User: The target is a GCN5-related N-acetyltransferase from Pseudomonas, and the binder is an antibody Fv. What is the site like?

Target: MFTHRPLEEKDVPLICELPQNADELFYMFPGATYPLTASQLGQALETRHDSTVIEMDGEVVGFANFSQCKFRGRCSLGNVIIAPKARSRGVGRFMITTMMGIAFDKHEATEMVASCYNHNVPGLLFYPRMGFRPFHIEEKRDKRGERVALIHLRLSGIDAEENMQDTQE

Starting design: VH: EVQLVQSGAEVKKPGSSVKVSCKASGGRFSRRTISWVRQAPGQGLEWMGGIIRYLGTPNYAQKFQGRVTITADESTSTAYMELSSLRSEDTAVYYCARGGRFSISYLDSWGQGTLVTVSS VL: NFMLTQPHSVSESPGKTVTISCTRSSGGNIGDYLYWYQQRPGSAPTTVIYRYNQRASGVPDRFSGSIDSSSNSASLTISGLKTEDEADYYCQSYDESSNVIVFGGGTKLTVL

The predicted pose of the binder on its target:
């Protein structure tokens, strides 16, 4: 059903197809220009950690990594994208739980951080259900120079464990 | 504090199936991952598969793919491993073990083991 | 999947130090996922070392773990050997590509 694995070079073109428009790409990778190219993604991946592919029935449907990940420190989610056909089917929960395993079990992280632009309503609603709590708002500009807000959310390993036990029972 | 208590020993005929249970004792069911590991007489540890219970997604070792089914029942705090098409070489002690918080990457608490004997 | 290679057996006298090796055959960094288990005859395994060098609760200080990244190998070192340390020892890693646990073949420690 859902599986995860480390990124392989063959996946790069498939991941580039996941954002369907400029807005989705902006939420995933604000420094890129639509359409996302293998060159743009490949360059960004040089500084990313734990790039992870999510598959549904063997098909690549999701991608995430960490923009920053420090041993016994903070791991910051980045490049988060899910294929439209896989949305609302539990892939988001599967993907974030996979990244929790990498952050909290592999890196012994004290917290995970996610960030969402104010117009990304599905993201802003999703992360709190996973136990993330807003803690900072940063002013940003979009590609057109318009003001946008970047909401930062955090999750400690203890809170993640408690949230999973409470909400799943 | 969590103790894993497994079902009792079984004697099975070749071609049949066995289903071993693993229950968290002490009254609380942890959402931690659960793995199944077997050990044939005089042999080493062999991982069979594991389940991330709050995602309901099992992973299996390739050797057992198609013969093993790992499930969990949250209402009873019990995990199960079912092995089908049993052969004499499936004679082993079968262990359940609690894994990581969000991944099956390691094991930290082991059940007592269940001897399954397959003989004609 | 990769393989983890351990010596089949090692032996040493009480009071001495023994080292049990575990070598990863290919791919990945052995230090990312490495764990050690002790199994006494007739008993279930118990965890001795987490994350290549972190002792589990209740494990004596004379047990220690380390890695050698250049050879992609890990070591379990037991100093001040006691007869009660006689057991089978297994290293374990994790294959992120297939999401499976990999055990080493096990090492029988004899204390003579």
């Amino acid at each position: 059903m859902f599986t995860h694995r480390p990124l392989e070079e063959k996946d790069v073109p498939l991941i580039c197809e996941l954002p369907q428009n400029a807005d989705e790409l902006f939420y995933m990778f604000p420094g890129a220009t639509y359409p996302l190219t293998a060159s743009q993604l490949g360059q960004a991946l040089e500084t990313r950690h734990d790039s992870t592919v999510i598959e549904m029935d063997g098909e690549v449907v999701g991608f995430a990594n960490f923009s920053q990940c420090k041993f016994r420190g903070r791991c910051s989610l980045g490049n988060v994208i899910i294929a439209p056909k896989a949305r609302s089917r539990g892939v988001g929960r599967f993907m974030i739980t996979t990244m929790m395993g990498i952050a909290f079990d592999k890196h012994e992280a004290t917290e995970m951080v996610a960030s969402c632009y104010n117009h990304n309503v599905p993201g802003l609603l999703f992360y709190p259900r996973m136990g993330f709590r807003p803690f900072h708002i940063e002013e940003k500009r979009d590609k057109r120079g318009e003001r946008v807000a970047l909401i930062h959310l955090r999750l400690s390993g203890i809170d993640a464990e408690e949230n999973m036990q409470d909400t799943q029972e | 504090e969590v103790q894993l208590v497994q079902s009792g020993a079984e004697v099975k005929k070749p071609g049949s199936s066995v289903k071993v249970s693993c229950k968290a004792s002490g009254g609380r069911f942890s959402r931690r991952t659960i793995s199944w590991v077997r050990q044939a007489p005089g042999q080493g540890l062999e991982w069979m598969g594991g389940i991330i219970r709050y995602l309901g997604t099992p992973n299996y070792a390739q050797k057992f793919q198609g013969r093993v089914t790992i499930t969990a029942d949250e209402s009873t705090s019990t995990a199960y491993m079912e092995l089908s098409s049993l052969r004499s070489e499936d004679t082993a002690v079968y262990y359940c073990a609690r894994g990581g918080r969000f991944s099956i990457s390691y094991l930290d608490s082991w059940g007592q083991g269940t001897l399954v004997t397959v003989s004609s | 999947n990769f393989m983890l290679t351990q010596p089949h057996s090692v032996s040493e006298s009480p009071g001495k130090t023994v080292t049990i090796s575990c070598t990863r055959s290919s791919g990945g960094n052995i230090g990312d996922y490495l764990y050690w288990y002790q199994q006494r005859p007739g008993s279930a395994p118990t965890t001795v070392i987490y994350r290549y060098n972190q002792r589990a609760s209740g494990v004596p200080d004379r047990f220690s773990g380390s890695i050698d990244s250049s050879s992609n190998s890990a070591s379990l070192t037991i100093s001040g050997l006691k007869t009660e340390d006689e057991a089978d020892y297994y290293c374990q890693s994790y294959d992120e590509s297939s999401n499976v646990i990999v055990f080493g073949g096990g090492t029988k420690l004899t204390v003579l």

Expert: It is mostly helical, with the target's nonpolar Phe94, Met100 and Phe104 alongside its charged Asp105, Lys106 and Glu161. All structures and binding effects here are predicted by computation, not measured. Numbering is sequential along each chain, and VH or VL marks antibody residues. Each mutant is compared with the template, the best design so far.

User: What does changing VH serine 105 to tyrosine do?

Expert: It is predicted to be helpful, and this mutant becomes the template. In CDR-H3, the serine only grazes target Asp105, whereas the tyrosine lies against target Gly101, Asp105 and Lys106. That broader packing probably outweighs losing the VH Arg101 salt bridge to target Asp105 and the VL Asp32 contact with target Lys106.

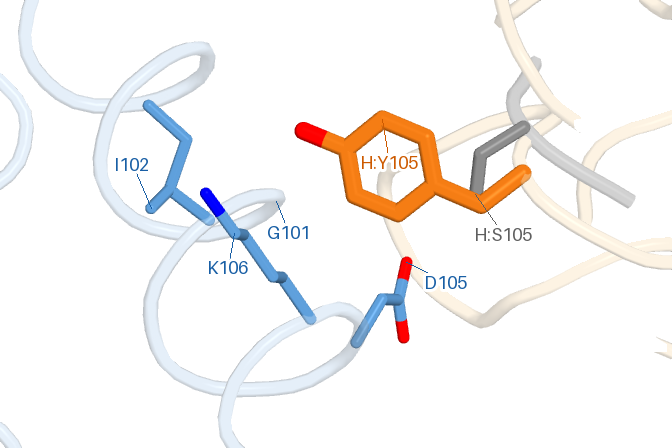
VH serine 105 (gray) to tyrosine (orange), with target Gly101, Asp105 and Lys106 in blue. Each close-up shows one of several predicted models, with close polar atoms joined by dashes; the description keeps to bonds found in a majority of the models.

User: And VL asparagine 99 to histidine?

Expert: The predicted effect is neutral, so the template stays. Either residue at this CDR-L3 position hydrogen-bonds to the backbone of target His4. Histidine also rests against His4, with no evident benefit.

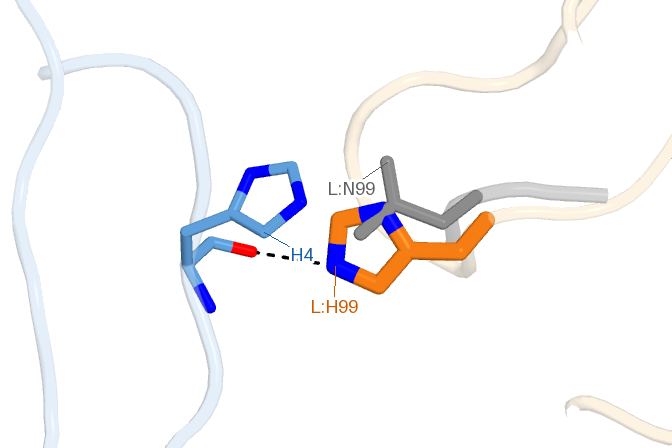
VL asparagine 99 to histidine, beside target His4.

User: What about VH arginine 101 to isoleucine with VH tyrosine 105 to glutamine?

Expert: That is a large predicted loss, with no reliable placement of the antibody. In the template, VH Arg101 of CDR-H3 touches target Gly157 and forms a salt bridge with target Glu161. Isoleucine lacks the charge and glutamine lacks the tyrosine's ring, so either could be responsible.

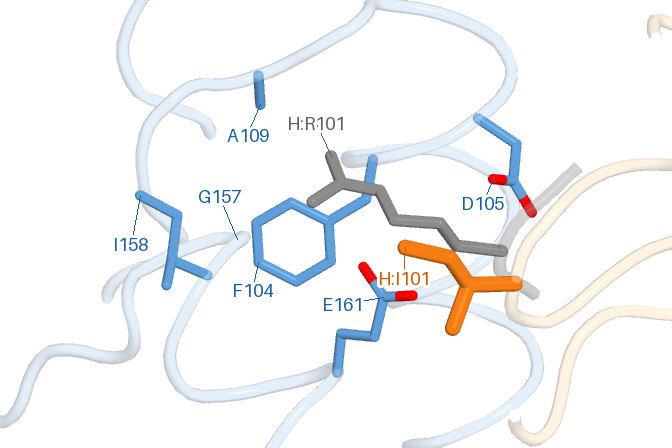
VH arginine 101 to isoleucine, with target Asp105, Gly157 and Glu161.

User: VH phenylalanine 102 to methionine?

Expert: This is expected to reduce affinity sharply. The CDR-H3 phenylalanine nestles among target Met100, Phe104, Ala160 and Glu161, while the mutant yields no dependable complex. Methionine is also hydrophobic, which suggests that the patch needs the ring's flat, rigid shape.

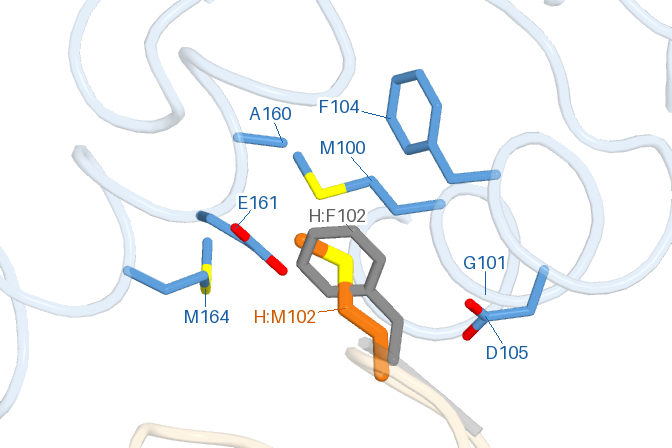
VH phenylalanine 102 to methionine, with target Met100, Phe104, Ala160 and Glu161.

User: VH glycine 100 to histidine, plus VL tyrosine 33 to aspartate?

Expert: The pair is predicted to be very damaging, and the binding mode becomes uncertain. In the template, VH Gly100 of CDR-H3 brushes target Asp105, and VL Tyr33 of CDR-L1 leans on target Lys106. Histidine may crowd the loop, or aspartate may fail to replace the aromatic packing.

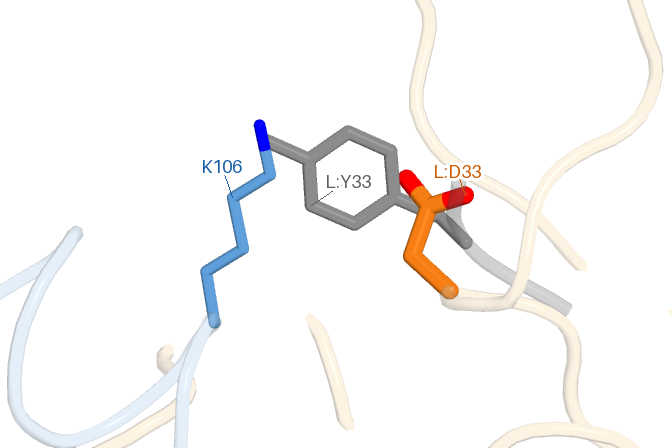
VL tyrosine 33 to aspartate, overlaid on the template's pose beside target Lys106.

User: How about VH glycine 100 to threonine alone?

Expert: It is predicted to be tolerated but about level with the template, so it is not kept. Threonine gains packing and a hydrogen bond with target Asp105. A small side chain apparently fits, though the contacts do not explain why it brings no advantage.

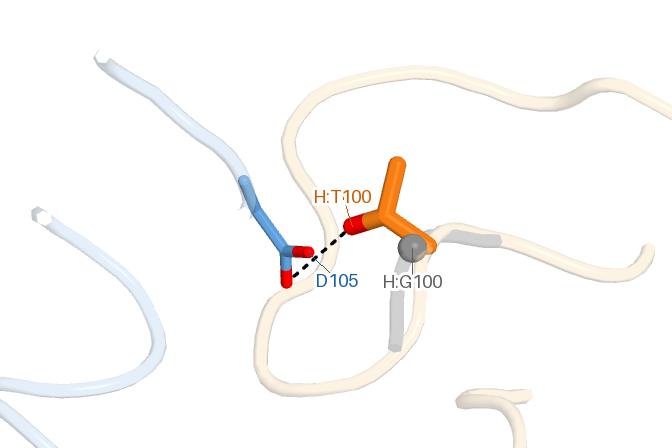
VH glycine 100 to threonine, beside target Asp105.

User: VH arginine 101 to lysine with VH tyrosine 105 to alanine?

Expert: The predicted effect is strongly negative, leaving no trustworthy structure. Lysine keeps the charge but may not meet target Glu161 as arginine does, and alanine offers little surface to target Asp105 and Lys106. Their effects cannot be separated.

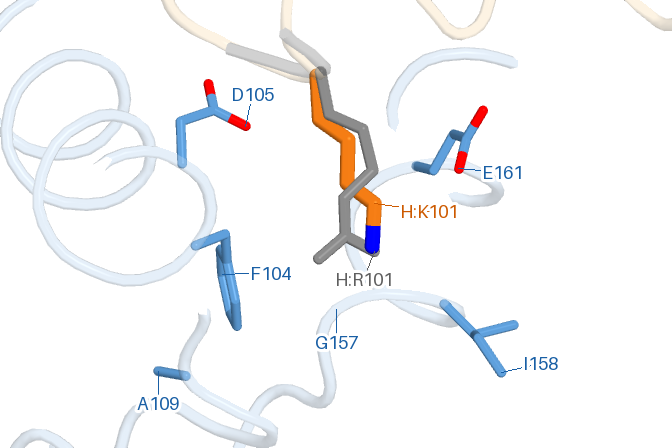
VH arginine 101 to lysine, with target Asp105, Gly157 and Glu161.

User: VH tyrosine 105 to glutamate with VL arginine 51 to tryptophan?

Expert: Together they are predicted to be very harmful, and the mutant's contacts cannot be assigned. In the template, VL Arg51 of CDR-L2 lies against target Phe71, hydrogen-bonds to the target's Lys106 backbone and pairs with its Glu108. Tryptophan cannot form that salt bridge, and glutamate may be repelled by target Asp105.

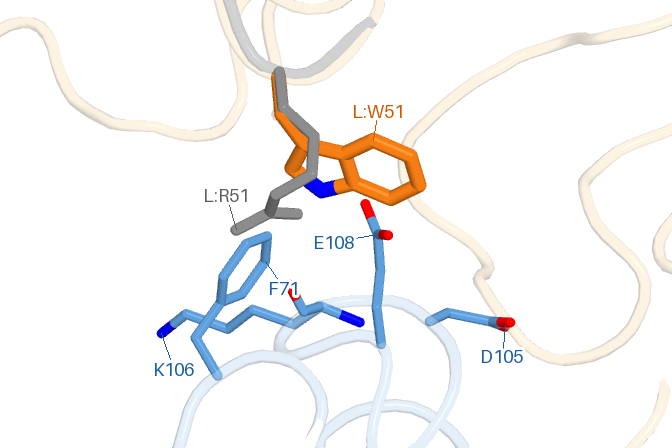
VL arginine 51 to tryptophan, overlaid on the template's pose with target Phe71, Lys106 and Glu108.

User: VH tyrosine 105 to glycine with VL glutamate 96 to aspartate?

Expert: A large loss is predicted, with no settled binding position. VL Glu96 of CDR-L3 touches target Pro6 and forms a salt bridge with target Lys106, despite the like charge of target Asp50 nearby. The shorter aspartate might miss that lysine, while glycine gives up the tyrosine's packing.

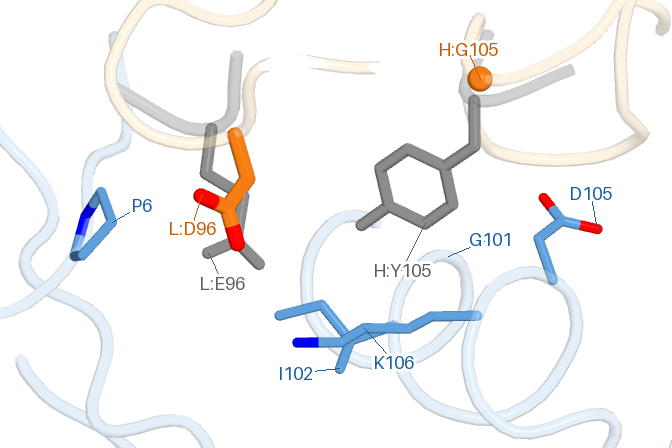
VL glutamate 96 to aspartate and VH tyrosine 105 to glycine, with target Pro6, Asp105 and Lys106.

User: VH serine 103 to threonine with VL arginine 51 to proline?

Expert: This mutant is expected to reduce affinity. In CDR-H3, threonine reaches target Gly101 and keeps the backbone hydrogen bond to target Asp105, but loses serine's side-chain bond. Proline hardly reaches target Phe71 and forfeits arginine's polar contacts. That may be the greater cost, though neither change is tested alone.

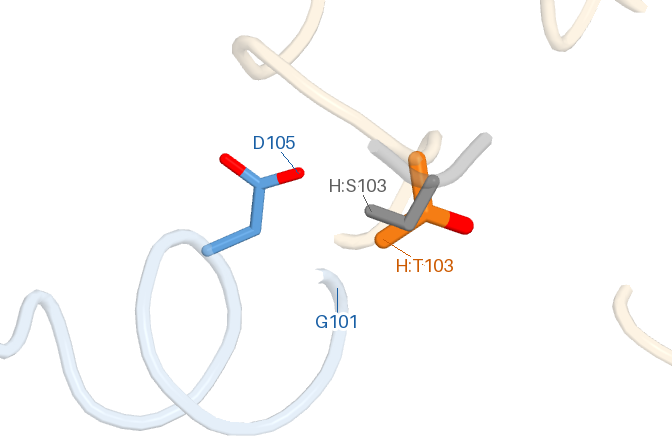
VH serine 103 to threonine, with target Gly101 and Asp105.

User: And VH serine 103 to leucine?

Expert: It gives a predicted gain and joins the template. Leucine also loses the side-chain hydrogen bond to target Asp105 and keeps the backbone one, but it extends to target His4, Thr98 and Gly101. Covering that surface seems to be worth more than the hydroxyl.

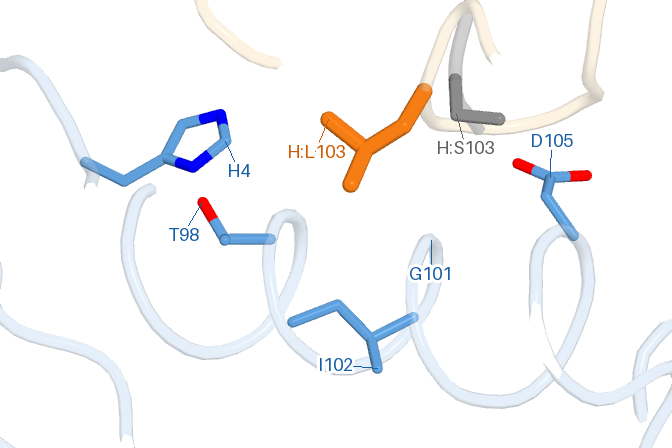
VH serine 103 to leucine, with target His4, Thr98, Gly101 and Asp105.

User: VH arginine 32 to tyrosine with VH proline 58 to threonine?

Expert: The pair is predicted to be advantageous, and both carry forward. Neither original residue contacts the target steadily. The tyrosine, in CDR-H1, only skims target Glu161, and the threonine, in CDR-H2, still makes no lasting contact. VH Tyr54 gains packing and a hydrogen bond with target Gln165, so the benefit may be indirect, and neither change can be singled out.

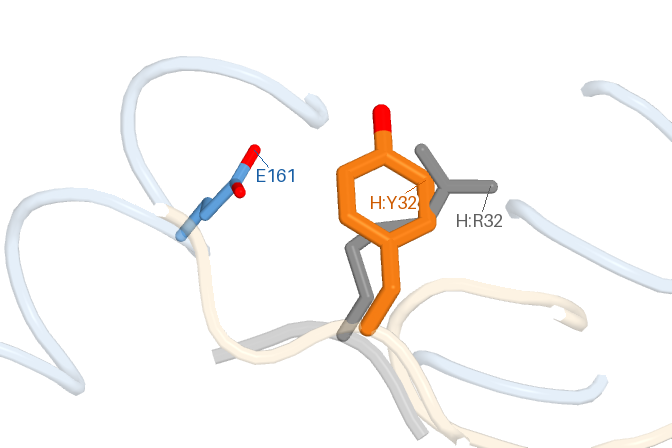
VH arginine 32 to tyrosine, beside target Glu161.

User: VH tyrosine 54 to isoleucine?

Expert: The predicted effect is negative, so tyrosine stays. From CDR-H2 it spans target Glu161, Met164 and Gln165, hydrogen-bonding to the last. Isoleucine meets only target Thr97, probably because it lacks the reach and the hydroxyl.

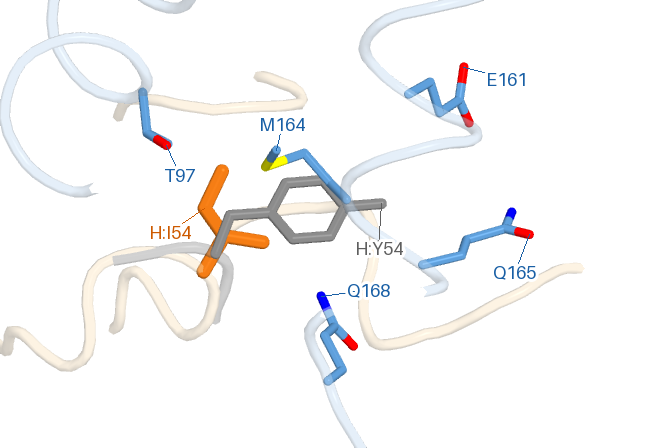
VH tyrosine 54 to isoleucine, with target Thr97, Glu161, Met164 and Gln165.

User: VH leucine 55 to arginine?

Expert: That is predicted to be harmless but no improvement, so the template stands. The CDR-H2 leucine rests on target Phe94 and Thr97. Arginine still covers Phe94 and hydrogen-bonds to its backbone and to target Thr97 and Thr98. Meanwhile VH Tyr54 trades target Gln165 for Thr97, which may offset the new bonds.

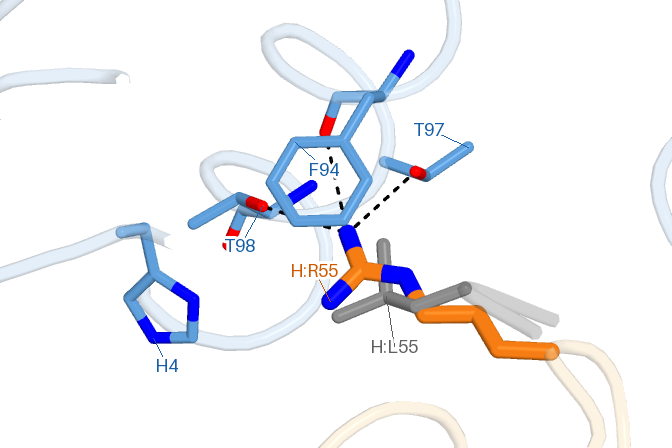
VH leucine 55 to arginine, with target Phe94, Thr97 and Thr98.

User: VH arginine 31 to tyrosine with VH tyrosine 105 to aspartate?

Expert: Affinity is expected to fall steeply, and no credible complex emerges. VH Arg31 of CDR-H1 has only glancing contact with target Glu161 and Gln165 in the template. Replacing a ring with a negative charge beside target Asp105 seems the likelier cause, but this pair cannot establish that.

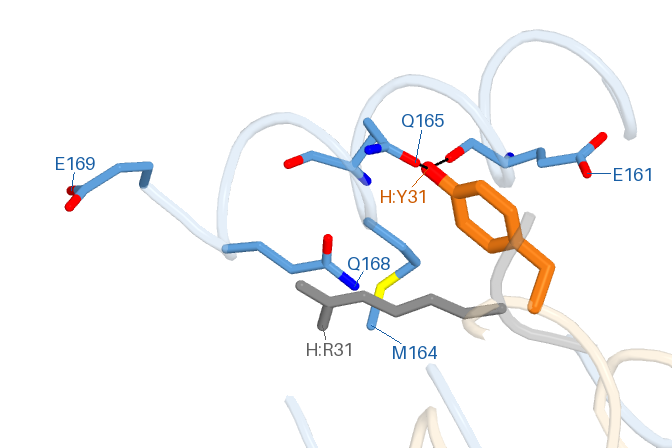
VH arginine 31 to tyrosine, with target Glu161, Gln165 and Gln168.

User: Which design comes out best?

Expert: The current template, a large predicted gain over the start. Its changes are all in VH: arginine 32 to tyrosine, proline 58 to threonine, serine 103 to leucine and serine 105 to tyrosine.

Final design: VH: EVQLVQSGAEVKKPGSSVKVSCKASGGRFSRYTISWVRQAPGQGLEWMGGIIRYLGTTNYAQKFQGRVTITADESTSTAYMELSSLRSEDTAVYYCARGGRFLIYYLDSWGQGTLVTVSS VL: NFMLTQPHSVSESPGKTVTISCTRSSGGNIGDYLYWYQQRPGSAPTTVIYRYNQRASGVPDRFSGSIDSSSNSASLTISGLKTEDEADYYCQSYDESSNVIVFGGGTKLTVL

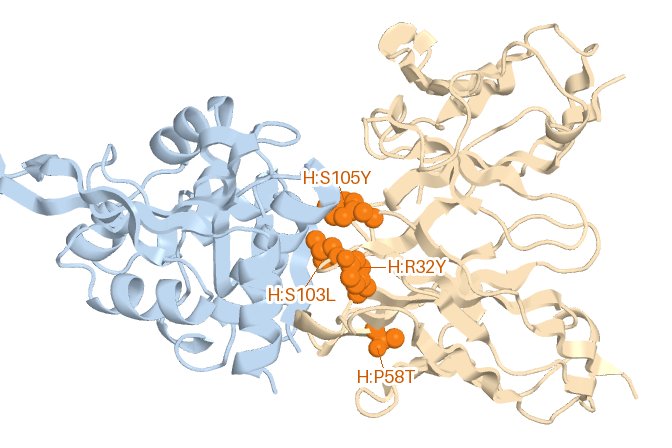
The final complex, with the target pale blue, the antibody pale orange and the changed side chains as orange spheres.

User: What does this target want from a binder?

Expert: The predictions favor a CDR-H3 that holds target Asp105 through backbone hydrogen bonds and covers the surrounding helix with bulky side chains: phenylalanine at VH 102, leucine at VH 103 and tyrosine at VH 105. They also favor tyrosine at VH 54, reaching target Met164 and Gln165, while VH 55 accepts leucine or arginine against target Phe94.

They disfavor methionine at VH 102 and isoleucine at VH 54. On the weaker evidence of paired changes, they favor keeping the charged VH Arg101, VL Arg51 and VL Glu96 and the aromatic VL Tyr33, and avoiding small, acidic or amide side chains at VH 105. Extra hydrogen bonds alone do not ensure a predicted gain.